Target, a PqqD family protein from Streptomyces (possibly a single domain of it): MDAGPPLTEKSVVRRSTDIRVRKFRGSLLVARADSTLELDEVAEFVFKRLDGATTVRQIGELLSTEYDVSADEATADSVELLSELLACGMVTVAV

Starting nanobody: QVQLVESGGGSVQAGGSLRLSCAASGQTDSLRFLGWFRQAPGKEREGVAALLSRGRIKYYADSVKGRFTVSLDNAKNTVYLQMNSLKPEDTALYYCAAPDGPGTLDSDPDGYFYWGQGTQVTVSA

The site on the target combines a strand (T36 to L39), the loop residue D40, and a helical surface made of V42, A43, D77, E80, L81, S83, E84, L85, A87 and C88. Residues are numbered sequentially along each chain, not by an antibody scheme. All structures and binding changes here are computed, and none comes from an experiment. The starting nanobody, which the model cannot place reliably on the target, serves as the initial working design.

F to V at position 33, in CDR1, is predicted to be advantageous. The nanobody now takes up a defined position, with its V33 just grazing target E84. So slight a contact hardly explains the gain, though the smaller side chain may leave more room to dock. This becomes the working design.

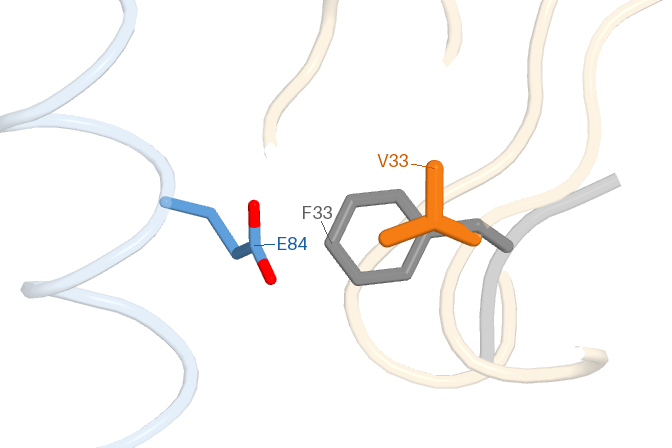
F to V at position 33 beside target E84, with the old side chain gray, the new one orange and target residues blue, as in all the close-ups. Only one of the repeated predictions is pictured each time, with dashes for its possible hydrogen bonds; the text goes by what most predictions agree on, which may be fewer bonds.

D to L at position 106, in CDR3, is predicted to be strongly advantageous. The aspartate has no lasting contact, whereas the leucine packs against target C88, taking over from the nanobody's L105. A nonpolar side chain probably suits this cysteine better than a carboxylate, which is costly to strip of water. The mutation is carried forward.

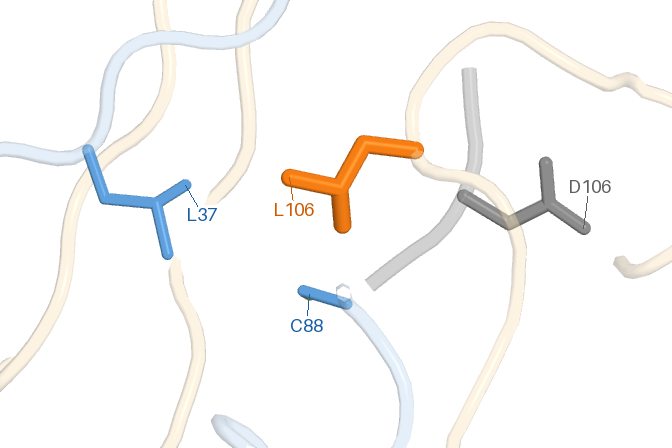
D to L at position 106, with target L37 and C88.

Combining R to L at 56, I to L at 57 and K to L at 58 in CDR2 with G to A at 103 in CDR3 is predicted to be severely damaging. No reliable pose remains. In the working design, nanobody R56 forms a salt bridge with target D40 and lies against D40, V42 and L81, while I57 packs on target L37, L39 and L85. The backbones of R56 and K58 hydrogen-bond to those of target D40 and E38. Disturbing this stretch is a likely cause, although no single mutation can be blamed.

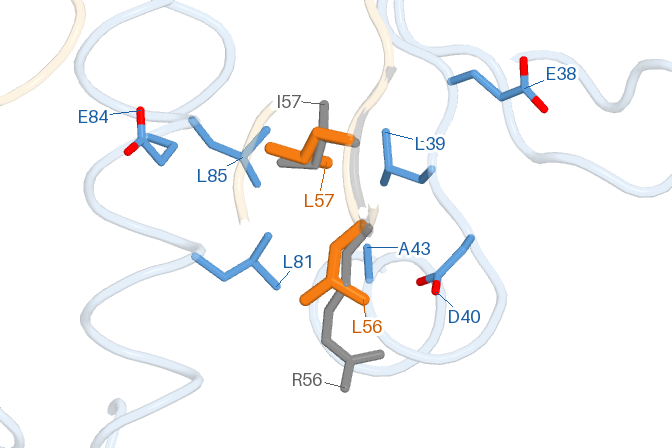
I to L at 57 and R to L at 56, with target E38, L39, D40, L81 and L85 among the residues shown.

The prediction for P to A at position 99, in CDR3, is that it is damaging. Neither residue makes steady contact with the target, so the effect is presumably indirect. Nanobody R56 loses its packing on target L81, and framework D62 comes close to the like-charged target D34. The working design keeps its proline.

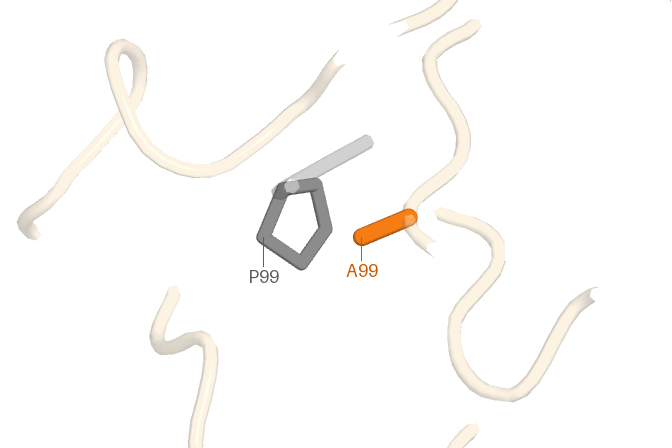
P to A at position 99, with no target residue near enough to draw.

V to T at 33 together with I to L at 57 is predicted to be damaging. The threonine hydrogen-bonds to target E84, and the leucine keeps target L39 and L85 but trades L37 for L81. Nanobody K58 and Y59 gain packing on target E38 and S35, while R56 lets go of target L81 and L106 of target C88. The new contacts apparently do not make up for the lost nonpolar ones, and the pair is dropped.

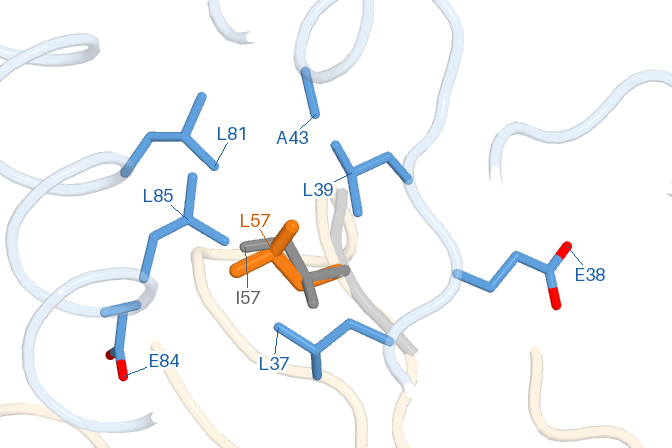
I to L at 57, with target L37, L39, L81 and L85 among its surroundings.

On its own, G to L at position 103 is predicted to be damaging. The glycine lightly touches target E84 and A87, and the leucine only brushes A87. The added bulk gains no packing, but the contacts otherwise say little about the loss. The working design is unchanged.

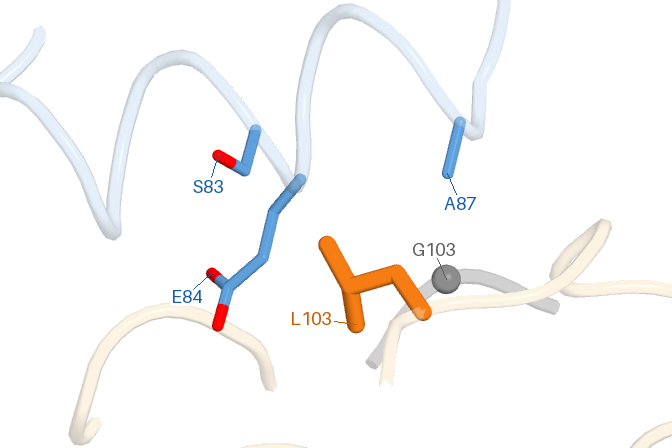
G to L at position 103, near target S83, E84 and A87.

A design with V to F at 33, P to Q at 99, P to Y at 102 and G to V at 103 is predicted to be damaging. The tyrosine packs on target E80, where the proline only grazed E84. V103 just reaches target E84, and F33 and Q99 find no steady partner. Meanwhile nanobody I57 loses target L39 and L106 loses target C88, which may outweigh the tyrosine's contact. None of these mutations is kept.

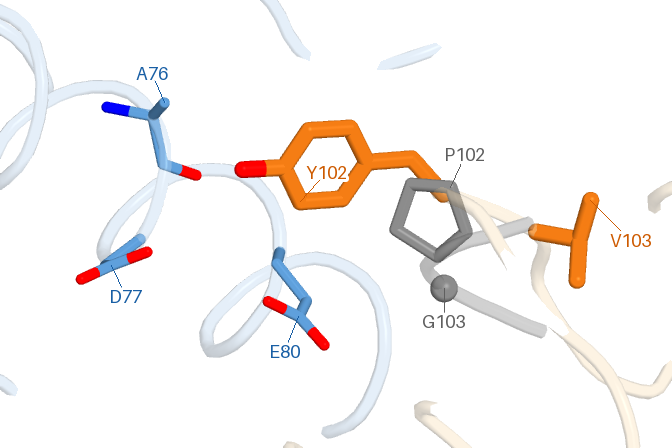
P to Y at 102 and G to V at 103 near target A76, D77 and E80, with the old binder overlaid on the new pose.

R to H at position 56 is predicted to be tolerated, with little change either way. Histidine keeps the backbone hydrogen bond to target D40 and the packing on D40 and V42. It replaces the salt bridge with a hydrogen bond to D40 and no longer reaches target L81. A polar partner for D40 thus seems sufficient, even without a full charge. The working design retains arginine.

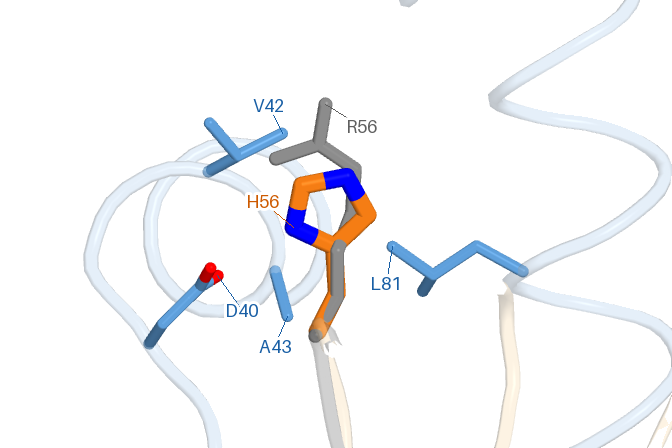
R to H at position 56, with target D40, V42, A43 and L81.

Made together, P to A at 99 and G to L at 103 are predicted to be advantageous. Each is unfavorable alone in the same background, so the gain belongs to the pair. A99 still has no steady contact, but L103 now skims target E84, A87 and C88, and nanobody P102 packs on E84. Removing a proline and a glycine together may let CDR3 settle differently against the helix. Both mutations enter the working design.

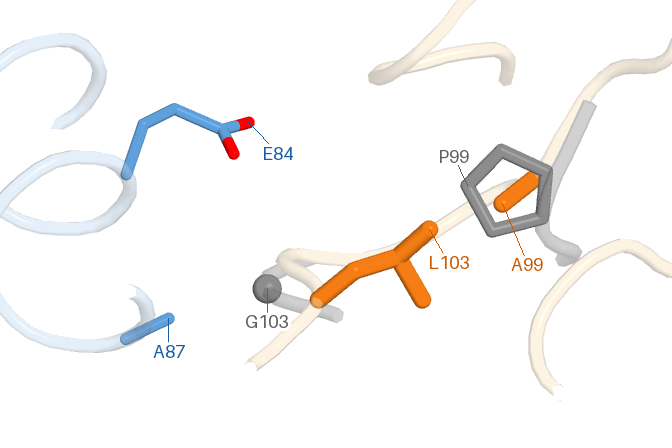
G to L at 103 and P to A at 99, with target E84 and A87.

The design carrying R to K at 32 in CDR1, plus G to R at 101, L to D at 105 and F to A at 113 in CDR3, is predicted to be advantageous. R32's salt bridge with target E80 gives way to glancing contacts from lysine with E80 and E84. The CDR3 positions have no steady target contact before or after. The contacts therefore do not explain the gain, and no one mutation can take the credit. All four are carried forward.

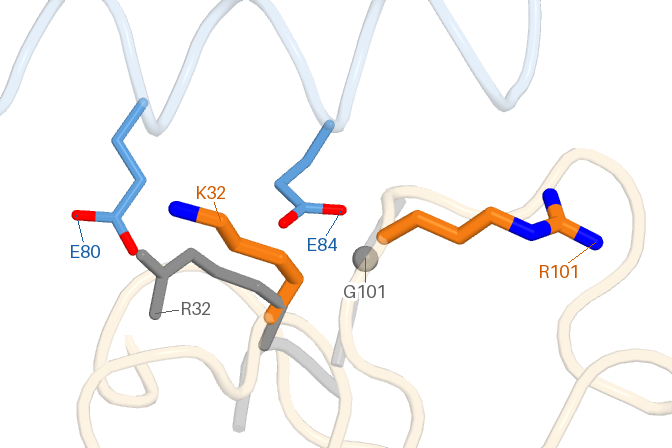
R to K at 32 and G to R at 101, with target E80 and E84.

I to L at 57, Y to W at 59, P to K at 102 and L to M at 103 are jointly predicted to be damaging. Leucine at 57 again misses target L37, and tryptophan only grazes target S35, T36 and L37, where tyrosine packed on L37. M103 slips away from target E84. K102 gains a salt bridge with target E80, but nanobody R54 loses its own, and R56 loses target L81. A looser hold on L37 may contribute to the decline. The working design stands.

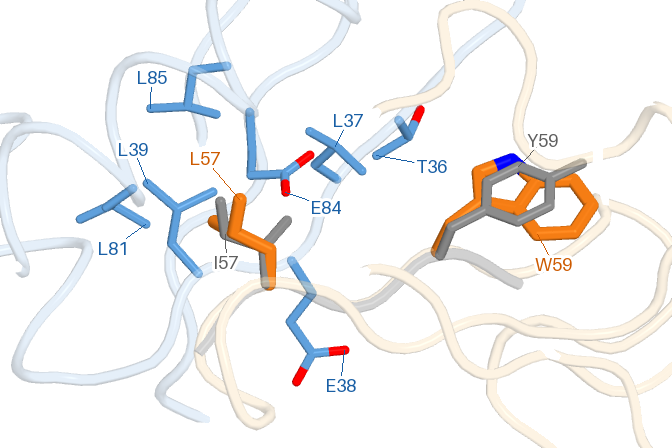
I to L at 57 and Y to W at 59, with target T36 to L39, L81, E84 and L85.

Pairing V to T at 33 with I to F at 57 is predicted to be very damaging. The model no longer settles on a pose. In the working design, I57 sits among target L37, L39, L81 and L85, and an aromatic ring may fit poorly there. T33 is compatible with a pose in an earlier design, which casts suspicion on the phenylalanine without isolating it. Both are discarded.

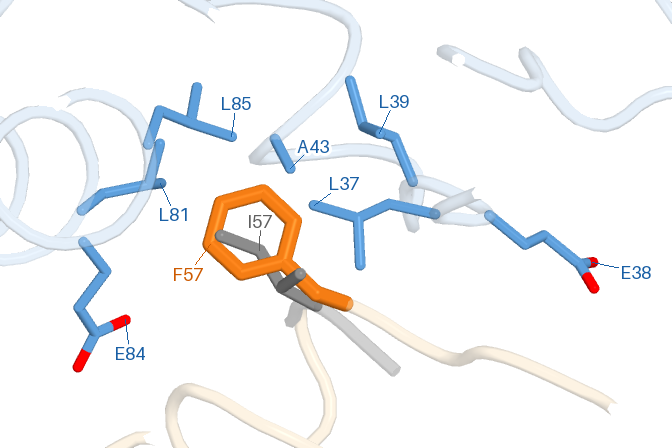
I to F at 57, with target L37, L39, L81 and L85 among the residues drawn.

For R to L at 56, I to F at 57, Y to T at 59 and L to V at 103, the combined effect is predicted to be severely damaging. This design cannot be placed with confidence. It removes a polar partner for target D40 and alters both side chains that pack on target L37, and either could matter. The set is not kept.

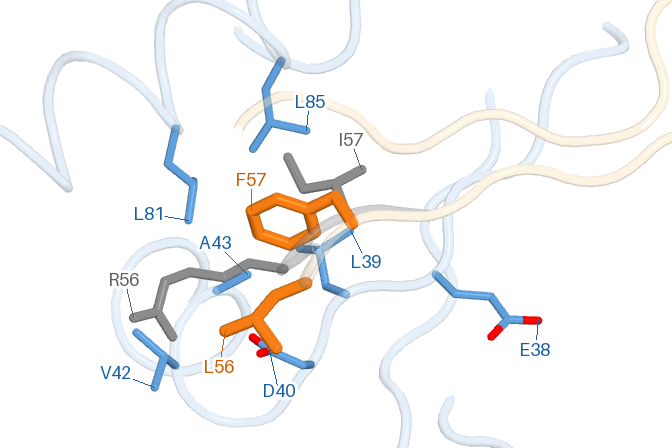
I to F at 57 and R to L at 56 near target L39, D40, V42, L81 and L85, with the variant overlaid on the earlier design's pose.

R to F at 56, I to L at 57, Y to L at 59 and L to N at 103 make a design predicted to be heavily damaging. Again there is no dependable pose. Phenylalanine offers target D40 no side-chain hydrogen bond, and asparagine puts a polar group by target A87 and C88, but their shares in the loss cannot be separated. The working design stays as it is.

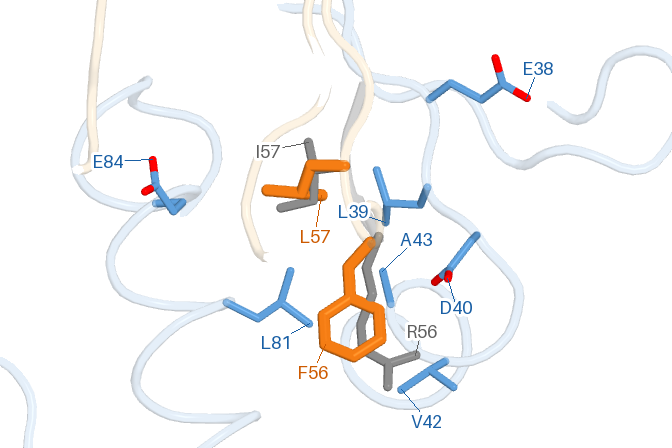
R to F at 56 and I to L at 57, with target E38, L39, D40, V42 and L81 among their neighbors.

L to R at 52 with Y to T at 59, both in CDR2, is predicted to be strongly damaging. Arginine keeps the leucine's packing on target E84 and adds a salt bridge to it. Threonine gives up target L37 for a hydrogen bond to the backbone of target T36. Nanobody K58 gains packing on target E38, but P102 comes off target E84 and L106 off target C88. The polar gains seem a poor exchange for this packing, and the pair is dropped.

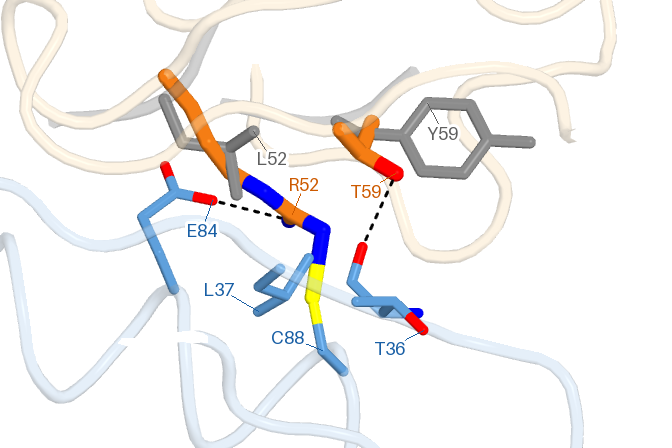
L to R at 52 and Y to T at 59, with target T36, L37, E84 and C88.

S to R at 53 in CDR2, along with L to H at 106, is predicted to be tolerated. Arginine keeps the serine's contact with target L81 and adds packing and salt bridges with target D77 and E80. Nanobody R54 loses its bridge to E80, so the arginines may be competing for one acidic patch. Histidine still packs on target C88. With no clear gain, the working design is retained.

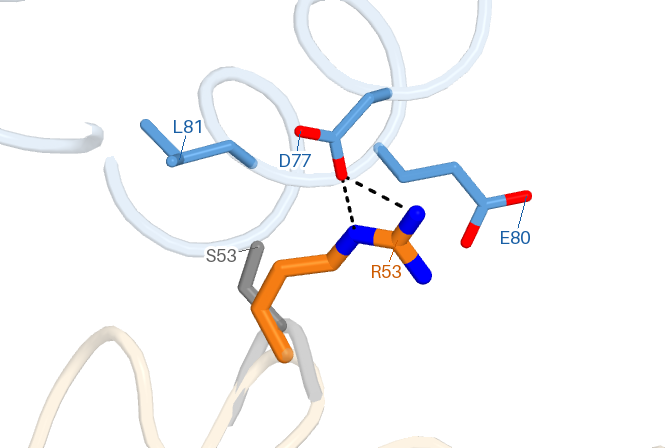
S to R at 53, with target D77, E80 and L81.

Changing L to I at 52, R to E at 56, K to M at 58 and L to Y at 103 is predicted to be severely damaging. No trustworthy pose emerges. Glutamate at 56 would face the like-charged target D40, and methionine at 58 removes a positive charge near target E38. An electrostatic mismatch is plausible, though the other mutations may contribute. None is adopted.

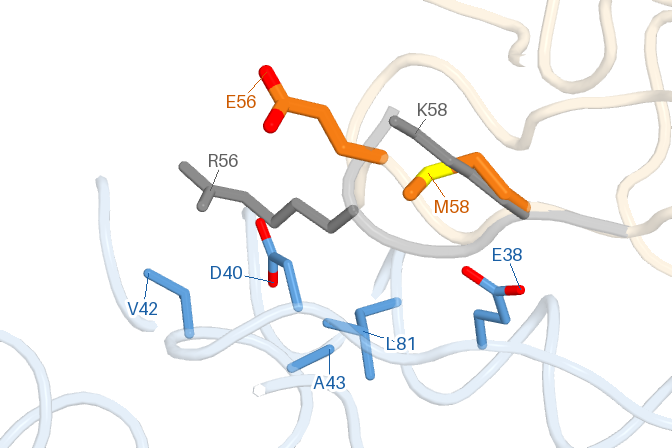
R to E at 56 and K to M at 58 near target E38, D40, V42, A43 and L81, with the variant overlaid on the earlier design's pose.

The best design overall has K32, V33, A99, R101, L103, D105, L106 and A113. It has a confidently modelled interface and is predicted to bind far better than the starting nanobody.

Final sequence: QVQLVESGGGSVQAGGSLRLSCAASGQTDSLKVLGWFRQAPGKEREGVAALLSRGRIKYYADSVKGRFTVSLDNAKNTVYLQMNSLKPEDTALYYCAAADRPLTDLSDPDGYAYWGQGTQVTVSA

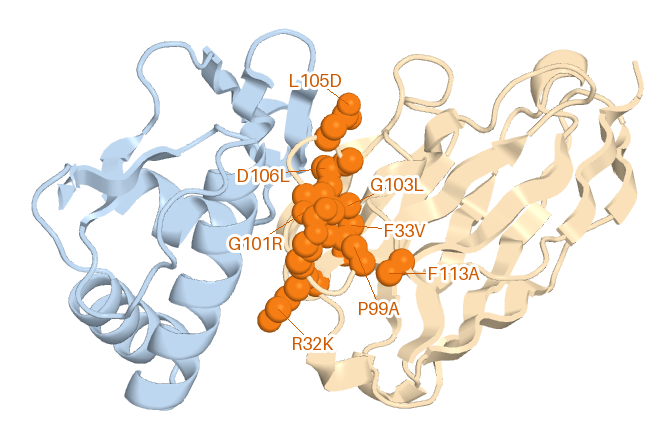
The final complex, with the target pale blue, the binder pale orange and side chains that differ from the start as orange spheres.

Against this target, the predictions favor an interface carried by the nanobody's CDR2, with backbone hydrogen bonds from positions 56 and 58 to target D40 and E38. Position 56 suits a polar partner for D40, either arginine or histidine. Isoleucine at 57 fits the patch of target L37, L39, L81 and L85, and tyrosine at 59 also covers L37. Nanobody L52 and S53 rest on target E84 and L81, while R54 supplies a positive charge for target D77 and E80.

In CDR3, the predictions favor a side chain at 106 that packs on target C88: leucine brings a large gain over aspartate, and histidine is tolerated alongside R53. Proline at 102 lies against target S83 and E84, and A99 and L103 help only as a pair. In CDR1, valine is preferred to phenylalanine at 33.

The predictions argue against nonpolar or acidic residues at 56 and against replacing I57 or Y59, although all of that evidence comes from combined mutations. They also disfavor adding salt bridges or hydrogen bonds at the expense of packing on target L37 and C88.